# A minibinder at the surface of a DsrE family protein

The binder covered two helical stretches and their adjoining loops on a DsrE family protein from Hyphomicrobiales. On this surface, alanines, a proline and other largely nonpolar residues lay among charged side chains.

Target sequence: MNDPLTHNRYSKSGEQRVVYHNNGAYINAAPPETKAYMAALLTSLTNHVQALSAGCESKLAFTIRVVCHGAGLDLFQIAEADDILKKRFDNLCEQGVRFLACANTMRARNLEIKNLYRLSEDDVVPSGVAELAYLQIQGFAYIHL

Starting minibinder, 93 residues: SGRYHAALAQQKADLDEAKALIAETTNQYYKDRMELLYNYMQEQRGDYKDLLSKLENGEGDPDKLRKDMQQVEDYFDDHLALIKKLYREAMAQ

The predicted pose of the binder on its target:
Amino acid sequence: MNDPLTHNRYSKSGEQRVVYHNNGAYINAAPPETKAYMAALLTSLTNHVQALSAGCESKLAFTIRVVCHGAGLDLFQIAEADDILKKRFDNLCEQGVRFLACANTMRARNLEIKNLYRLSEDDVVPSGVAELAYLQIQGFAYIHL
Amino acid sequence: SGRYHAALAQQKADLDEAKALIAETTNQYYKDRMELLYNYMQEQRGDYKDLLSKLENGEGDPDKLRKDMQQVEDYFDDHLALIKKLYREAMAQ
């Protein structure tokens, strides 16, 4: 429990700007392990957003981006196929979390925007690792689960 | 109904079995992988309880609720089997 009745621990820090690094589970992970990893990622993001919204006052501003590359692109197909995880993914998007896809990974895996659930052209970045560096240089806090 | 509560009991037994295997595993690489699966199984059982509560209270679409609950039941079989496989691989080290 991170929400005292009238106090949010993060309320005086201003906007949180965070980038989550999603490169998937373990190398050669079995499909259930990949799904468990993506579920844990979505749960952590949900808990993060809730922590910034706790308390009696207005929600704290945030910018949260999730950079998906390598096996991390499996998130989009898992969210499309599993209705429970889809609802969690959709709720995070509706709250302003952005899920970004590495164009190099898309090319290497022969994936197009239409193959990746809810992805638009604005969500594609030229390189996942370059985007991670770019956002950190701009002052984004970096989280890898 | 009694079927769904029996499924909750089976899910608890599956979690207890997985937890015991994880506790016996000393190889951290395998232990971390088993714990990842175990934690998701716990999350899914929580979802199952929520779905069952909605079904019992007449909230939402009962056919969709039952479909989602069946998916969790199927999940436990597959994930326990994978935890056991990882346990055997860890012991073979």
């Amino acid at each position: 429990m991170n929400d005292p009745l009238t106090h949010n621990r993060y309320s005086k820090s201003g906007e949180q700007r965070v980038v989550y690094h999603n490169n998937g589970a373990y190398i050669n992970a079995a499909p259930p392990e990949t799904k468990a990893y993506m579920a844990a990622l979505l749960t952590s993001l949900t808990n993060h957003v809730q922590a910034l919204s706790a308390g009696c006052e207005s929600k704290l501003a945030f910018t949260i981006r999730v950079v998906c590359h390598g096996a991390g692109l499996d998130l989009f197909q898992i969210a499309e196929a599993d209705d429970i995880l889809k609802k969690r993914f959709d709720n995070l998007c509706e709250q302003g979390v952005r899920f970004l896809a590495c164009a190099n990974t898309m090319r290497a895996r022969n994936l197009e925007i239409k193959n990746l659930y809810r992805l638009s052209e604005d969500d594609v970045v030229p390189s996942g690792v370059a985007e991670l560096a770019y956002l950190q240089i701009q002052g984004f806090a970096y989280i890898h689960l | 109904s009694g079927r769904y509560h029996a499924a909750l009991a089976q899910q608890k037994a599956d979690l207890d079995e997985a937890k015991a295997l994880i506790a016996e595993t000393t190889n951290q690489y395998y232990k971390d992988r088993m714990e990842l699966l175990y934690n998701y199984m716990q999350e899914q059982r929580g979802d199952y309880k929520d779905l069952l509560s909605k079904l019992e209270n007449g909230e939402g679409d009962p056919d969709k609720l039952r479909k989602d609950m069946q998916q969790v039941e199927d999940y436990f079989d597959d994930h326990l089997a994978l935890i056991k496989k990882l346990y055997r691989e860890a012991m073979a080290q």

All structures and effects on binding were computed, with none determined by experiment. Each candidate was made from the working design, the best so far, and compared with it. Residues belong to the binder unless identified as the target's.

## Where helices 2 and 3 face the target

The first candidate combined p.Lys67Leu and p.Gln71Met in helix 3. Lys67 had no lasting target contact, and Gln71 only grazed target Asp82. Under these mutations, predicted affinity fell sharply. The complex could not be modelled with confidence, and the sparse original contacts did not explain so large a loss.

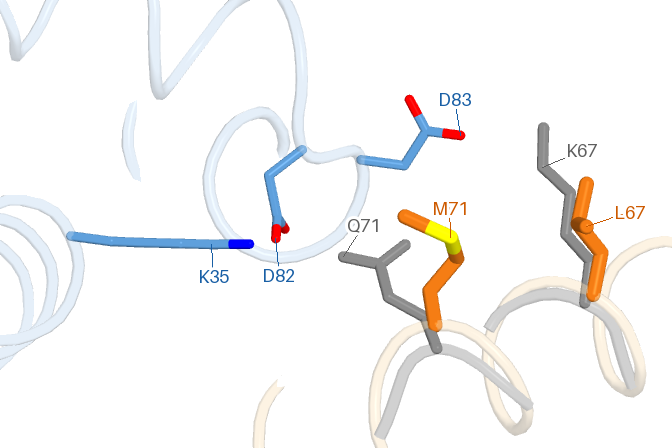
p.Lys67Leu and p.Gln71Met overlaid on the earlier pose, with old side chains gray, new ones orange, and target Lys35, Asp82 and Asp83 blue. The close-ups each come from a single predicted structure, whose polar contacts are dashed; the discussion ignores those that don't recur across predictions.

In helix 2, p.Asp32Tyr was paired with p.Leu37Trp. Asp32 had brushed target Tyr26, while Leu37 rested against target Pro32 and Glu33. The predicted effect on binding was strongly unfavorable, and no reliable bound arrangement emerged. Tryptophan may have been too bulky for the leucine's place, although neither mutation was tested alone.

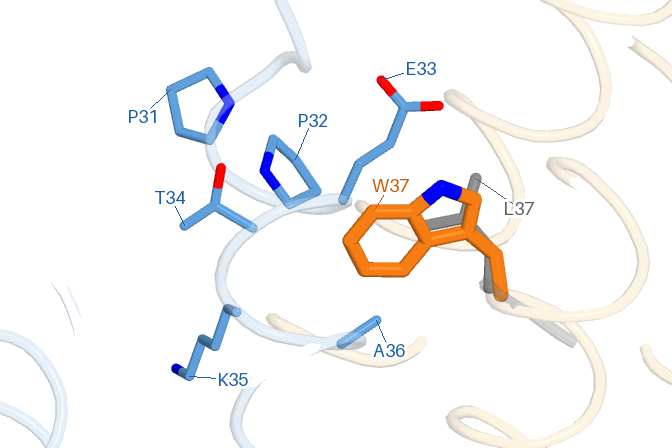
p.Leu37Trp overlaid on the earlier pose, beside the target stretch from Pro31 to Ala36.

Next, p.Leu37Tyr replaced the same leucine over target Pro32 and Glu33, while p.Gln71Arg changed the glutamine near target Asp82. For this pair, the computed binding verdict was firmly negative. The binder's placement was uncertain. A rigid aromatic ring perhaps fitted poorly at position 37, but the arginine could also have contributed.

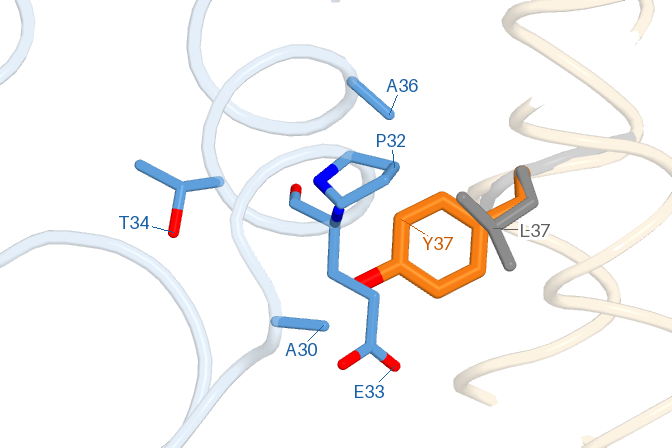
p.Leu37Tyr overlaid on the earlier pose, near target Pro32, Glu33 and Ala36.

## Around target Arg88

The single mutation p.Asp47Tyr replaced a helix 2 aspartate that formed a salt bridge with target Arg88. The short version: much worse predicted binding. No dependable model showed where the tyrosine went. Because tyrosine is larger and uncharged, the likely cause was the lost charge pairing, the added bulk, or both.

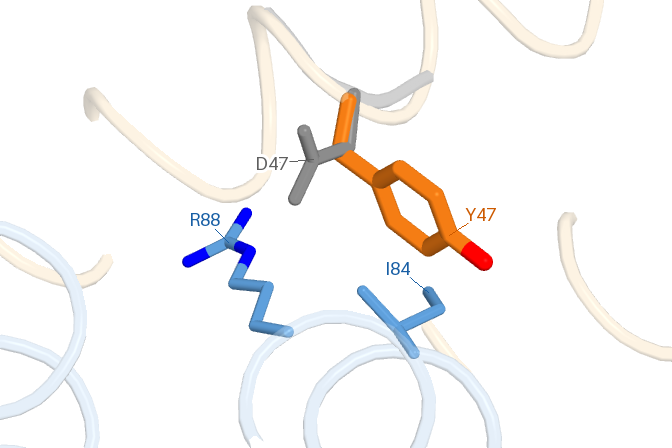
p.Asp47Tyr superimposed on the earlier pose, with target Ile84 and Arg88.

One helical turn away, p.Glu43Gln was combined with p.Gln71His in helix 3. Glu43 had lain against target Thr43, hydrogen bonded to it and formed a salt bridge with target Arg88; Gln71 had skimmed target Asp82. Under this pair, modelled affinity dropped steeply, leaving no trustworthy structure. Glutamine keeps glutamate's size and can hydrogen bond, so the missing charge was a plausible cause, though the histidine's share was unknown.

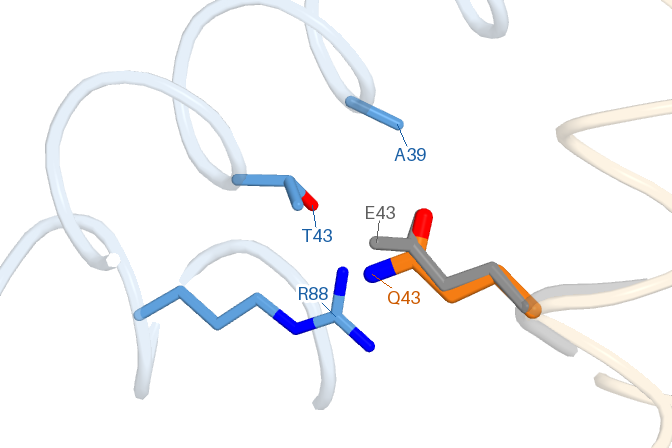
p.Glu43Gln superimposed on the earlier pose, with target Ala39, Thr43 and Arg88.

## Around target Tyr26, Pro32 and Glu33

The next candidate carried p.Gln71Arg and p.Leu82Lys, both in helix 3. Gln71 had just reached target Asp82, whereas Leu82 sat against target Pro32 and Glu33. The expected effect on binding was highly unfavorable, and the binder could not be placed reliably. Lysine might seem a good partner for glutamate, but burying its charge against proline could have cost more than it returned. Its effect was not separated from that of Arg71.

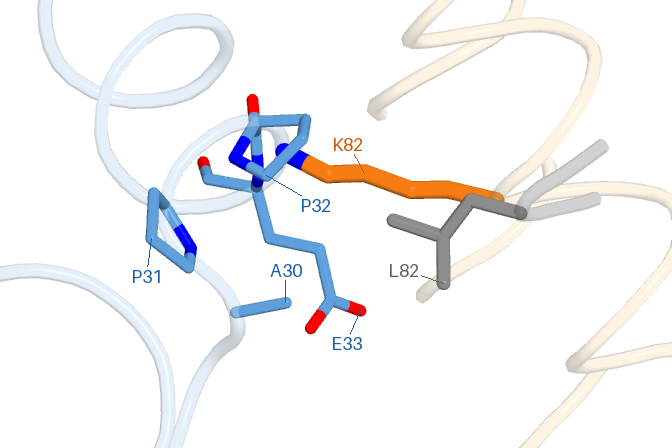
p.Leu82Lys laid onto the earlier pose, with target Ala30, Pro31, Pro32 and Glu33.

In helix 2, p.Arg33Gln came with p.Leu37Gly. Arg33 had leaned on target Tyr26 and formed a salt bridge with target Glu33, and Leu37 had covered target Pro32 and Glu33. Here the predicted binding verdict was heavily unfavorable, with no convincing complex. Glutamine lacks arginine's charge, while glycine offers no side chain and tends to destabilize helices; any of these could have mattered.

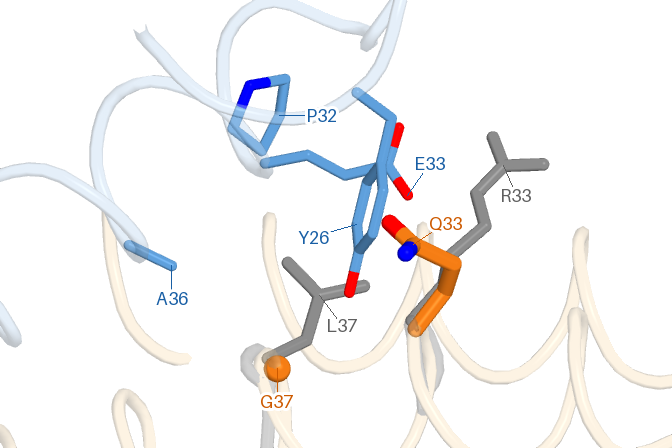
p.Arg33Gln and p.Leu37Gly laid onto the earlier pose, with target Tyr26, Pro32, Glu33 and Ala36.

On its own, p.Arg33Tyr exchanged the arginine touching target Tyr26 and Glu33 for an aromatic residue. In short, binding was predicted to be far worse. The new contacts could not be established. Arginine probably suited this spot because it offered both a flat surface for the target's ring and a positive charge for its glutamate, and tyrosine could supply only the former.

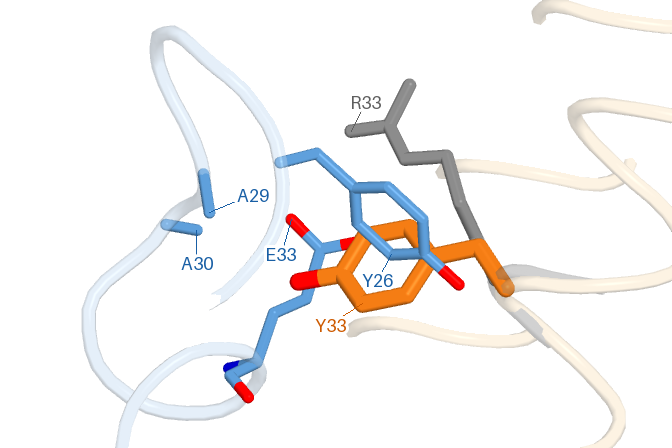
p.Arg33Tyr laid onto the earlier pose, with target Tyr26, Ala29, Ala30 and Glu33.

## Along the face of helix 2

Another candidate joined p.Leu37Glu to p.Asp47Tyr, altering the leucine on target Pro32 and Glu33 and the aspartate paired with target Arg88. Under these mutations, computed affinity went far down, and the binding geometry was unresolved. Glu37 might have been repelled by target Glu33, but p.Asp47Tyr had already caused a large loss alone, so little could be learned about position 37.

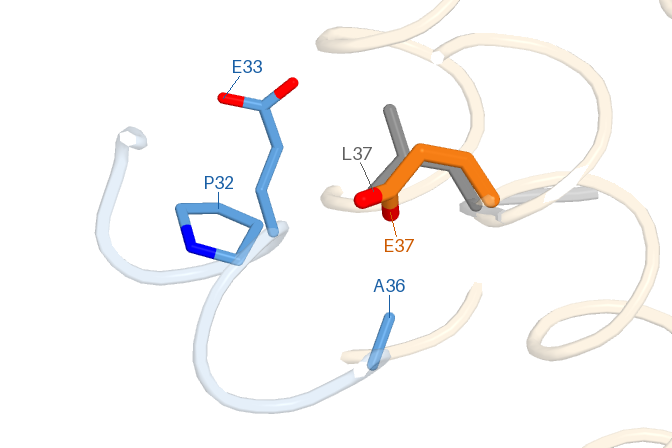
p.Leu37Glu overlaid on the earlier pose, with target Pro32, Glu33 and Ala36.

Then p.Glu43Gln returned, this time with p.Gln71Lys in helix 3. Glu43 had engaged target Thr43 and Arg88, and Gln71 had lightly touched target Asp82. The predicted effect on binding was severely unfavorable, with no credible placement. Any attraction between Lys71 and target Asp82 was apparently insufficient. Both candidates bearing Gln43 were consistent with a need for negative charge there, though neither isolated it. The starting sequence remained the working design.

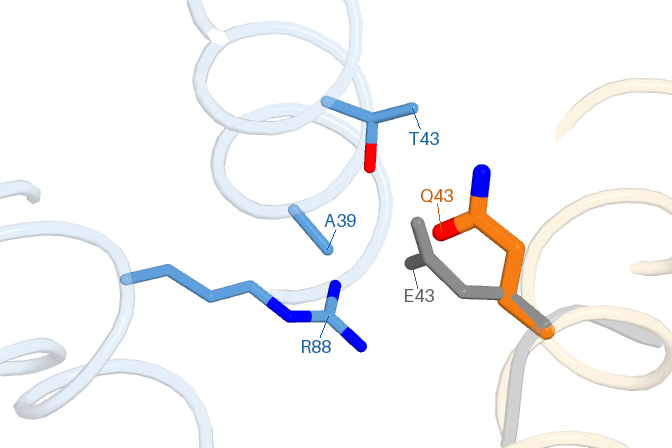
p.Glu43Gln overlaid on the earlier pose, beside target Ala39, Thr43 and Arg88.

## Nonpolar side chains near target Ile84 and Pro32

In helix 3, p.Val72Ile lengthened a valine that had no consistent contact with the target. For this mutation, the computed binding verdict was favorable. Ile72 settled against target Ile84, suggesting that one extra carbon was enough to close a gap between nonpolar surfaces. This candidate became the working design.

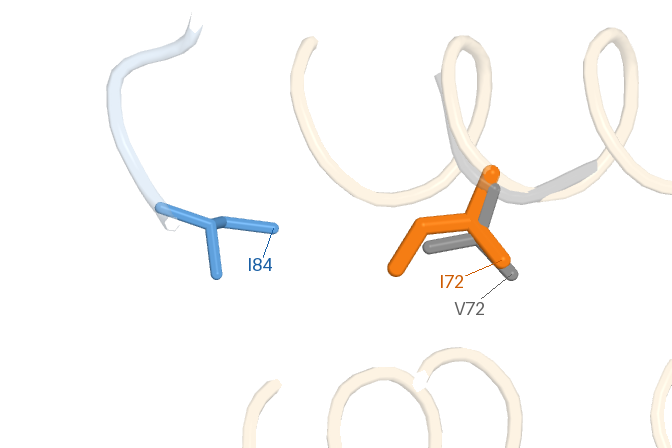
p.Val72Ile shown with target Ile84.

In helix 2, p.Leu37Ile swapped the leucine lying on target Pro32 and Glu33 for its isomer. The short version: worse predicted binding. Ile37 lost target Pro32 and made only glancing contact with target Glu33 and Ala36, while binder Tyr29 came to rest on target Tyr26. With size and hydrophobicity nearly unchanged, shape was the likely cause, since isoleucine branches closer to the backbone. The working design kept Leu37.

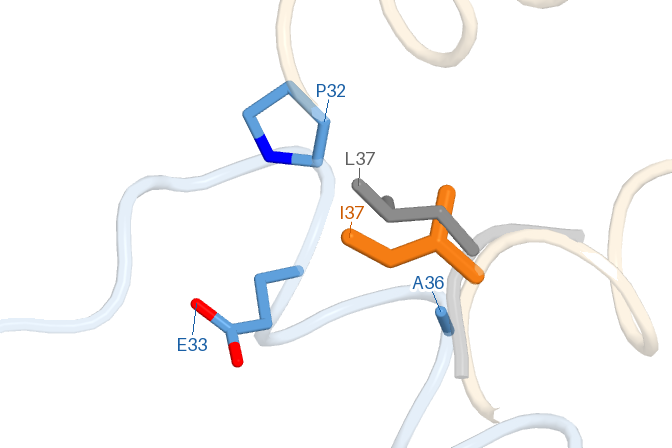
p.Leu37Ile shown with target Pro32, Glu33 and Ala36.

## The end of helix 3 and target Glu33

The next candidate combined the reversion p.Ile72Val with p.Leu86Tyr. Ile72 had pressed against target Ile84, and Leu86 had scarcely reached target Glu33. Under this pair, predicted affinity went up. Tyr86 lay against target Glu33 and hydrogen bonded to it, His79 gained a hydrogen bond to the backbone of target Pro32, and Val72 kept only faint contact with target Ile84.

This candidate became the working design. It differed from the start only by Tyr86, so that residue could be credited with the gain over the start. Its longer reach and its hydroxyl, a good donor to a carboxylate, probably explained the benefit.

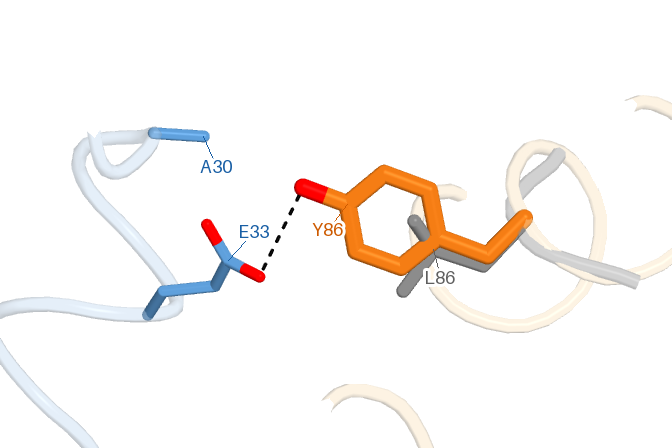
p.Leu86Tyr shown with target Ala30 and Glu33.

Next, p.Gln42Lys accompanied the reversion p.Tyr86Leu. Gln42, in helix 2, had no persistent target contact, while Tyr86 had both packing and a hydrogen bond with target Glu33. The modelled effect on binding was strongly unfavorable. Lys42 found no steady partner, Leu86 only brushed target Glu33, and the bond from His79 to target Pro32 disappeared. Losing tyrosine seemed the likelier cause, although Lys42 could have added to the drop. Neither mutation was kept.

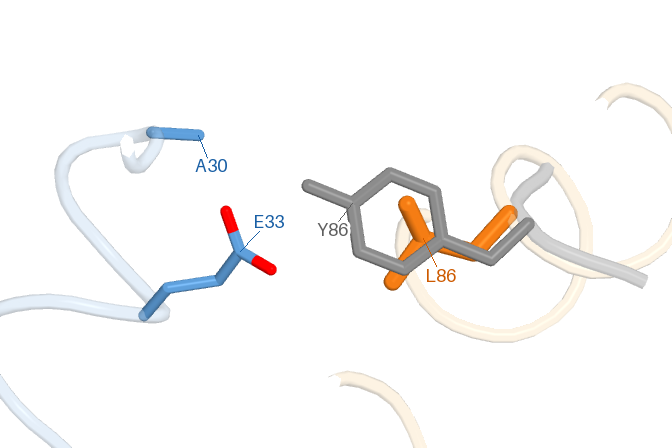
p.Tyr86Leu shown with target Ala30 and Glu33.

## Both helices over target Pro32 and Glu33

With Tyr86 present, p.Arg33Tyr again replaced the arginine that rested on target Tyr26 and paired with target Glu33. In this setting, the predicted binding verdict was very unfavorable, and no well-defined complex resulted. The hydrogen bond from Tyr86 to the same glutamate apparently could not stand in for the arginine's contacts, and Arg33 stayed.

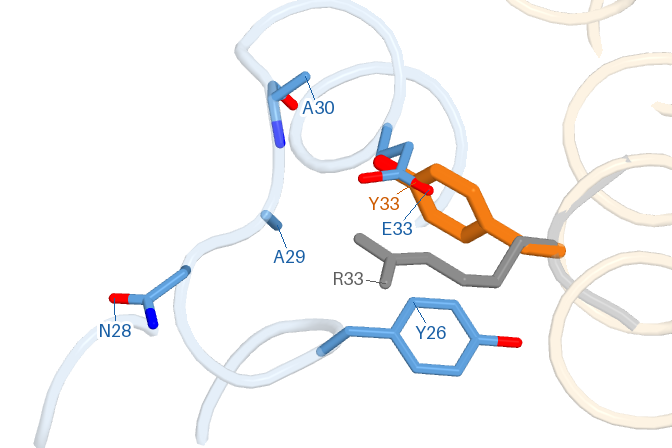
p.Arg33Tyr superimposed on the earlier pose, with target Tyr26, Asn28, Ala29, Ala30 and Glu33.

Together, p.Leu37Ser and p.Leu82Val shortened both leucines that met target Pro32 and Glu33. In brief, much weaker binding was predicted. The binder had no reliable position on the target. A small polar serine and a shorter valine probably left this patch poorly covered, though their effects could not be separated. Both leucines were retained.

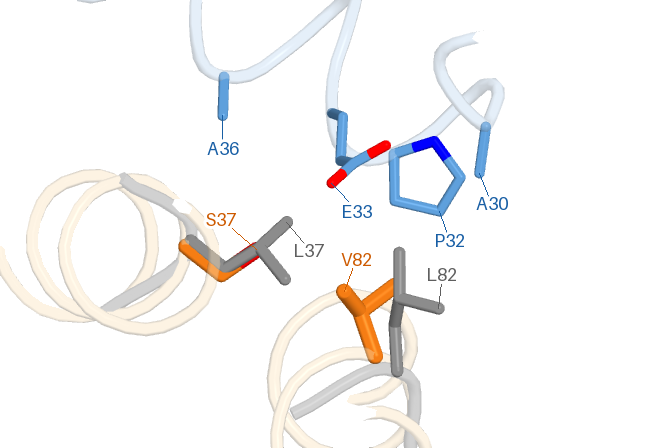
p.Leu37Ser and p.Leu82Val superimposed on the earlier pose, with target Ala30, Pro32, Glu33 and Ala36.

## Helix 3 between target Asp83 and Pro32

In helix 3, p.Asp68Asn was paired with p.His79Ala. Asp68 had sat near the like charge of target Asp83, and His79 had lain on target Pro32 and hydrogen bonded to its backbone. Under these mutations, computed affinity rose. Asn68 lightly touched target Asp83, and Ala79 made no lasting contact. Binder Tyr75 gave up a hydrogen bond to target Lys35 and took over both the packing and the backbone bond at target Pro32. The gain could have come from relieved charge repulsion, from room made for Tyr75, or from both. The two mutations were carried forward together.

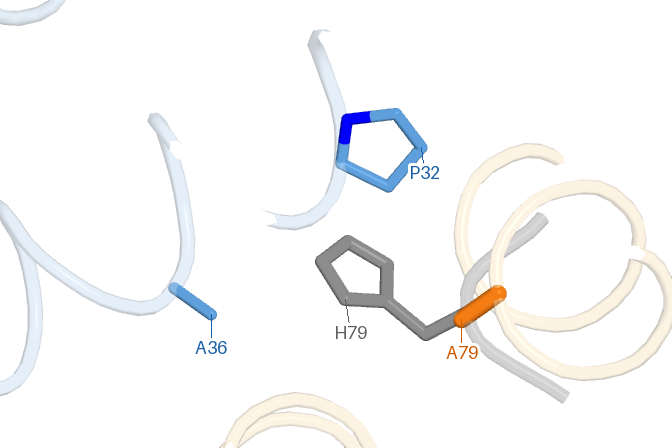
p.His79Ala shown with target Pro32 and Ala36.

## The whole interface

That candidate was the best overall. It carried p.Asp68Asn, p.His79Ala and p.Leu86Tyr, had a confidently modelled interface, and was predicted to bind far better than the start.

Final sequence: SGRYHAALAQQKADLDEAKALIAETTNQYYKDRMELLYNYMQEQRGDYKDLLSKLENGEGDPDKLRKNMQQVEDYFDDALALIKKYYREAMAQ

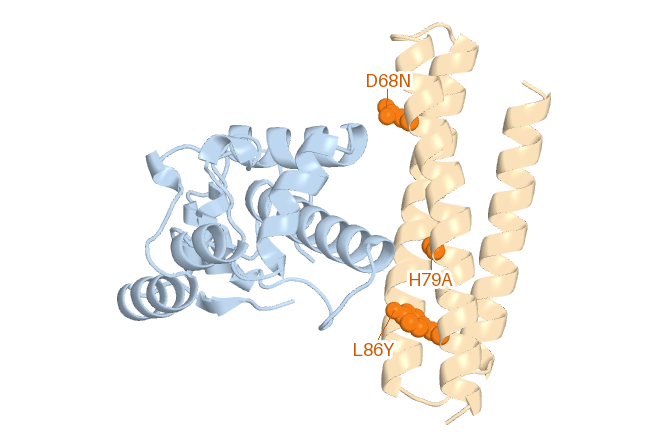
The final complex, with the target pale blue, the binder pale orange and side chains that differ from the start as orange spheres.

The predictions favored a binder that surrounded target Pro32 and Glu33. Leucines at 37 and 82 supplied packing, arginine at 33 paired with target Glu33 while resting on target Tyr26, and tyrosines at 75 and 86 hydrogen bonded to the target's Pro32 backbone and Glu33, respectively. Leu36 and Tyr40, never varied, covered the adjoining surface around target Ala36.

At the other end, the favored designs kept acidic residues at 43 and 47 opposite target Arg88, with the more direct evidence at 47. In the best design, Gln71 hydrogen bonded to target Asp82, and neutral Asn68 and small Ala79 helped as a pair. Isoleucine at 72 helped alone but was never combined with Tyr86.

The predictions argued against tyrosine at 33 or 47, a return to leucine at 86, and even a modest change of shape at 37. On the weaker evidence of paired mutations, they also discouraged neutralizing Glu43, replacing Gln71, and putting a charged or shorter side chain at 82.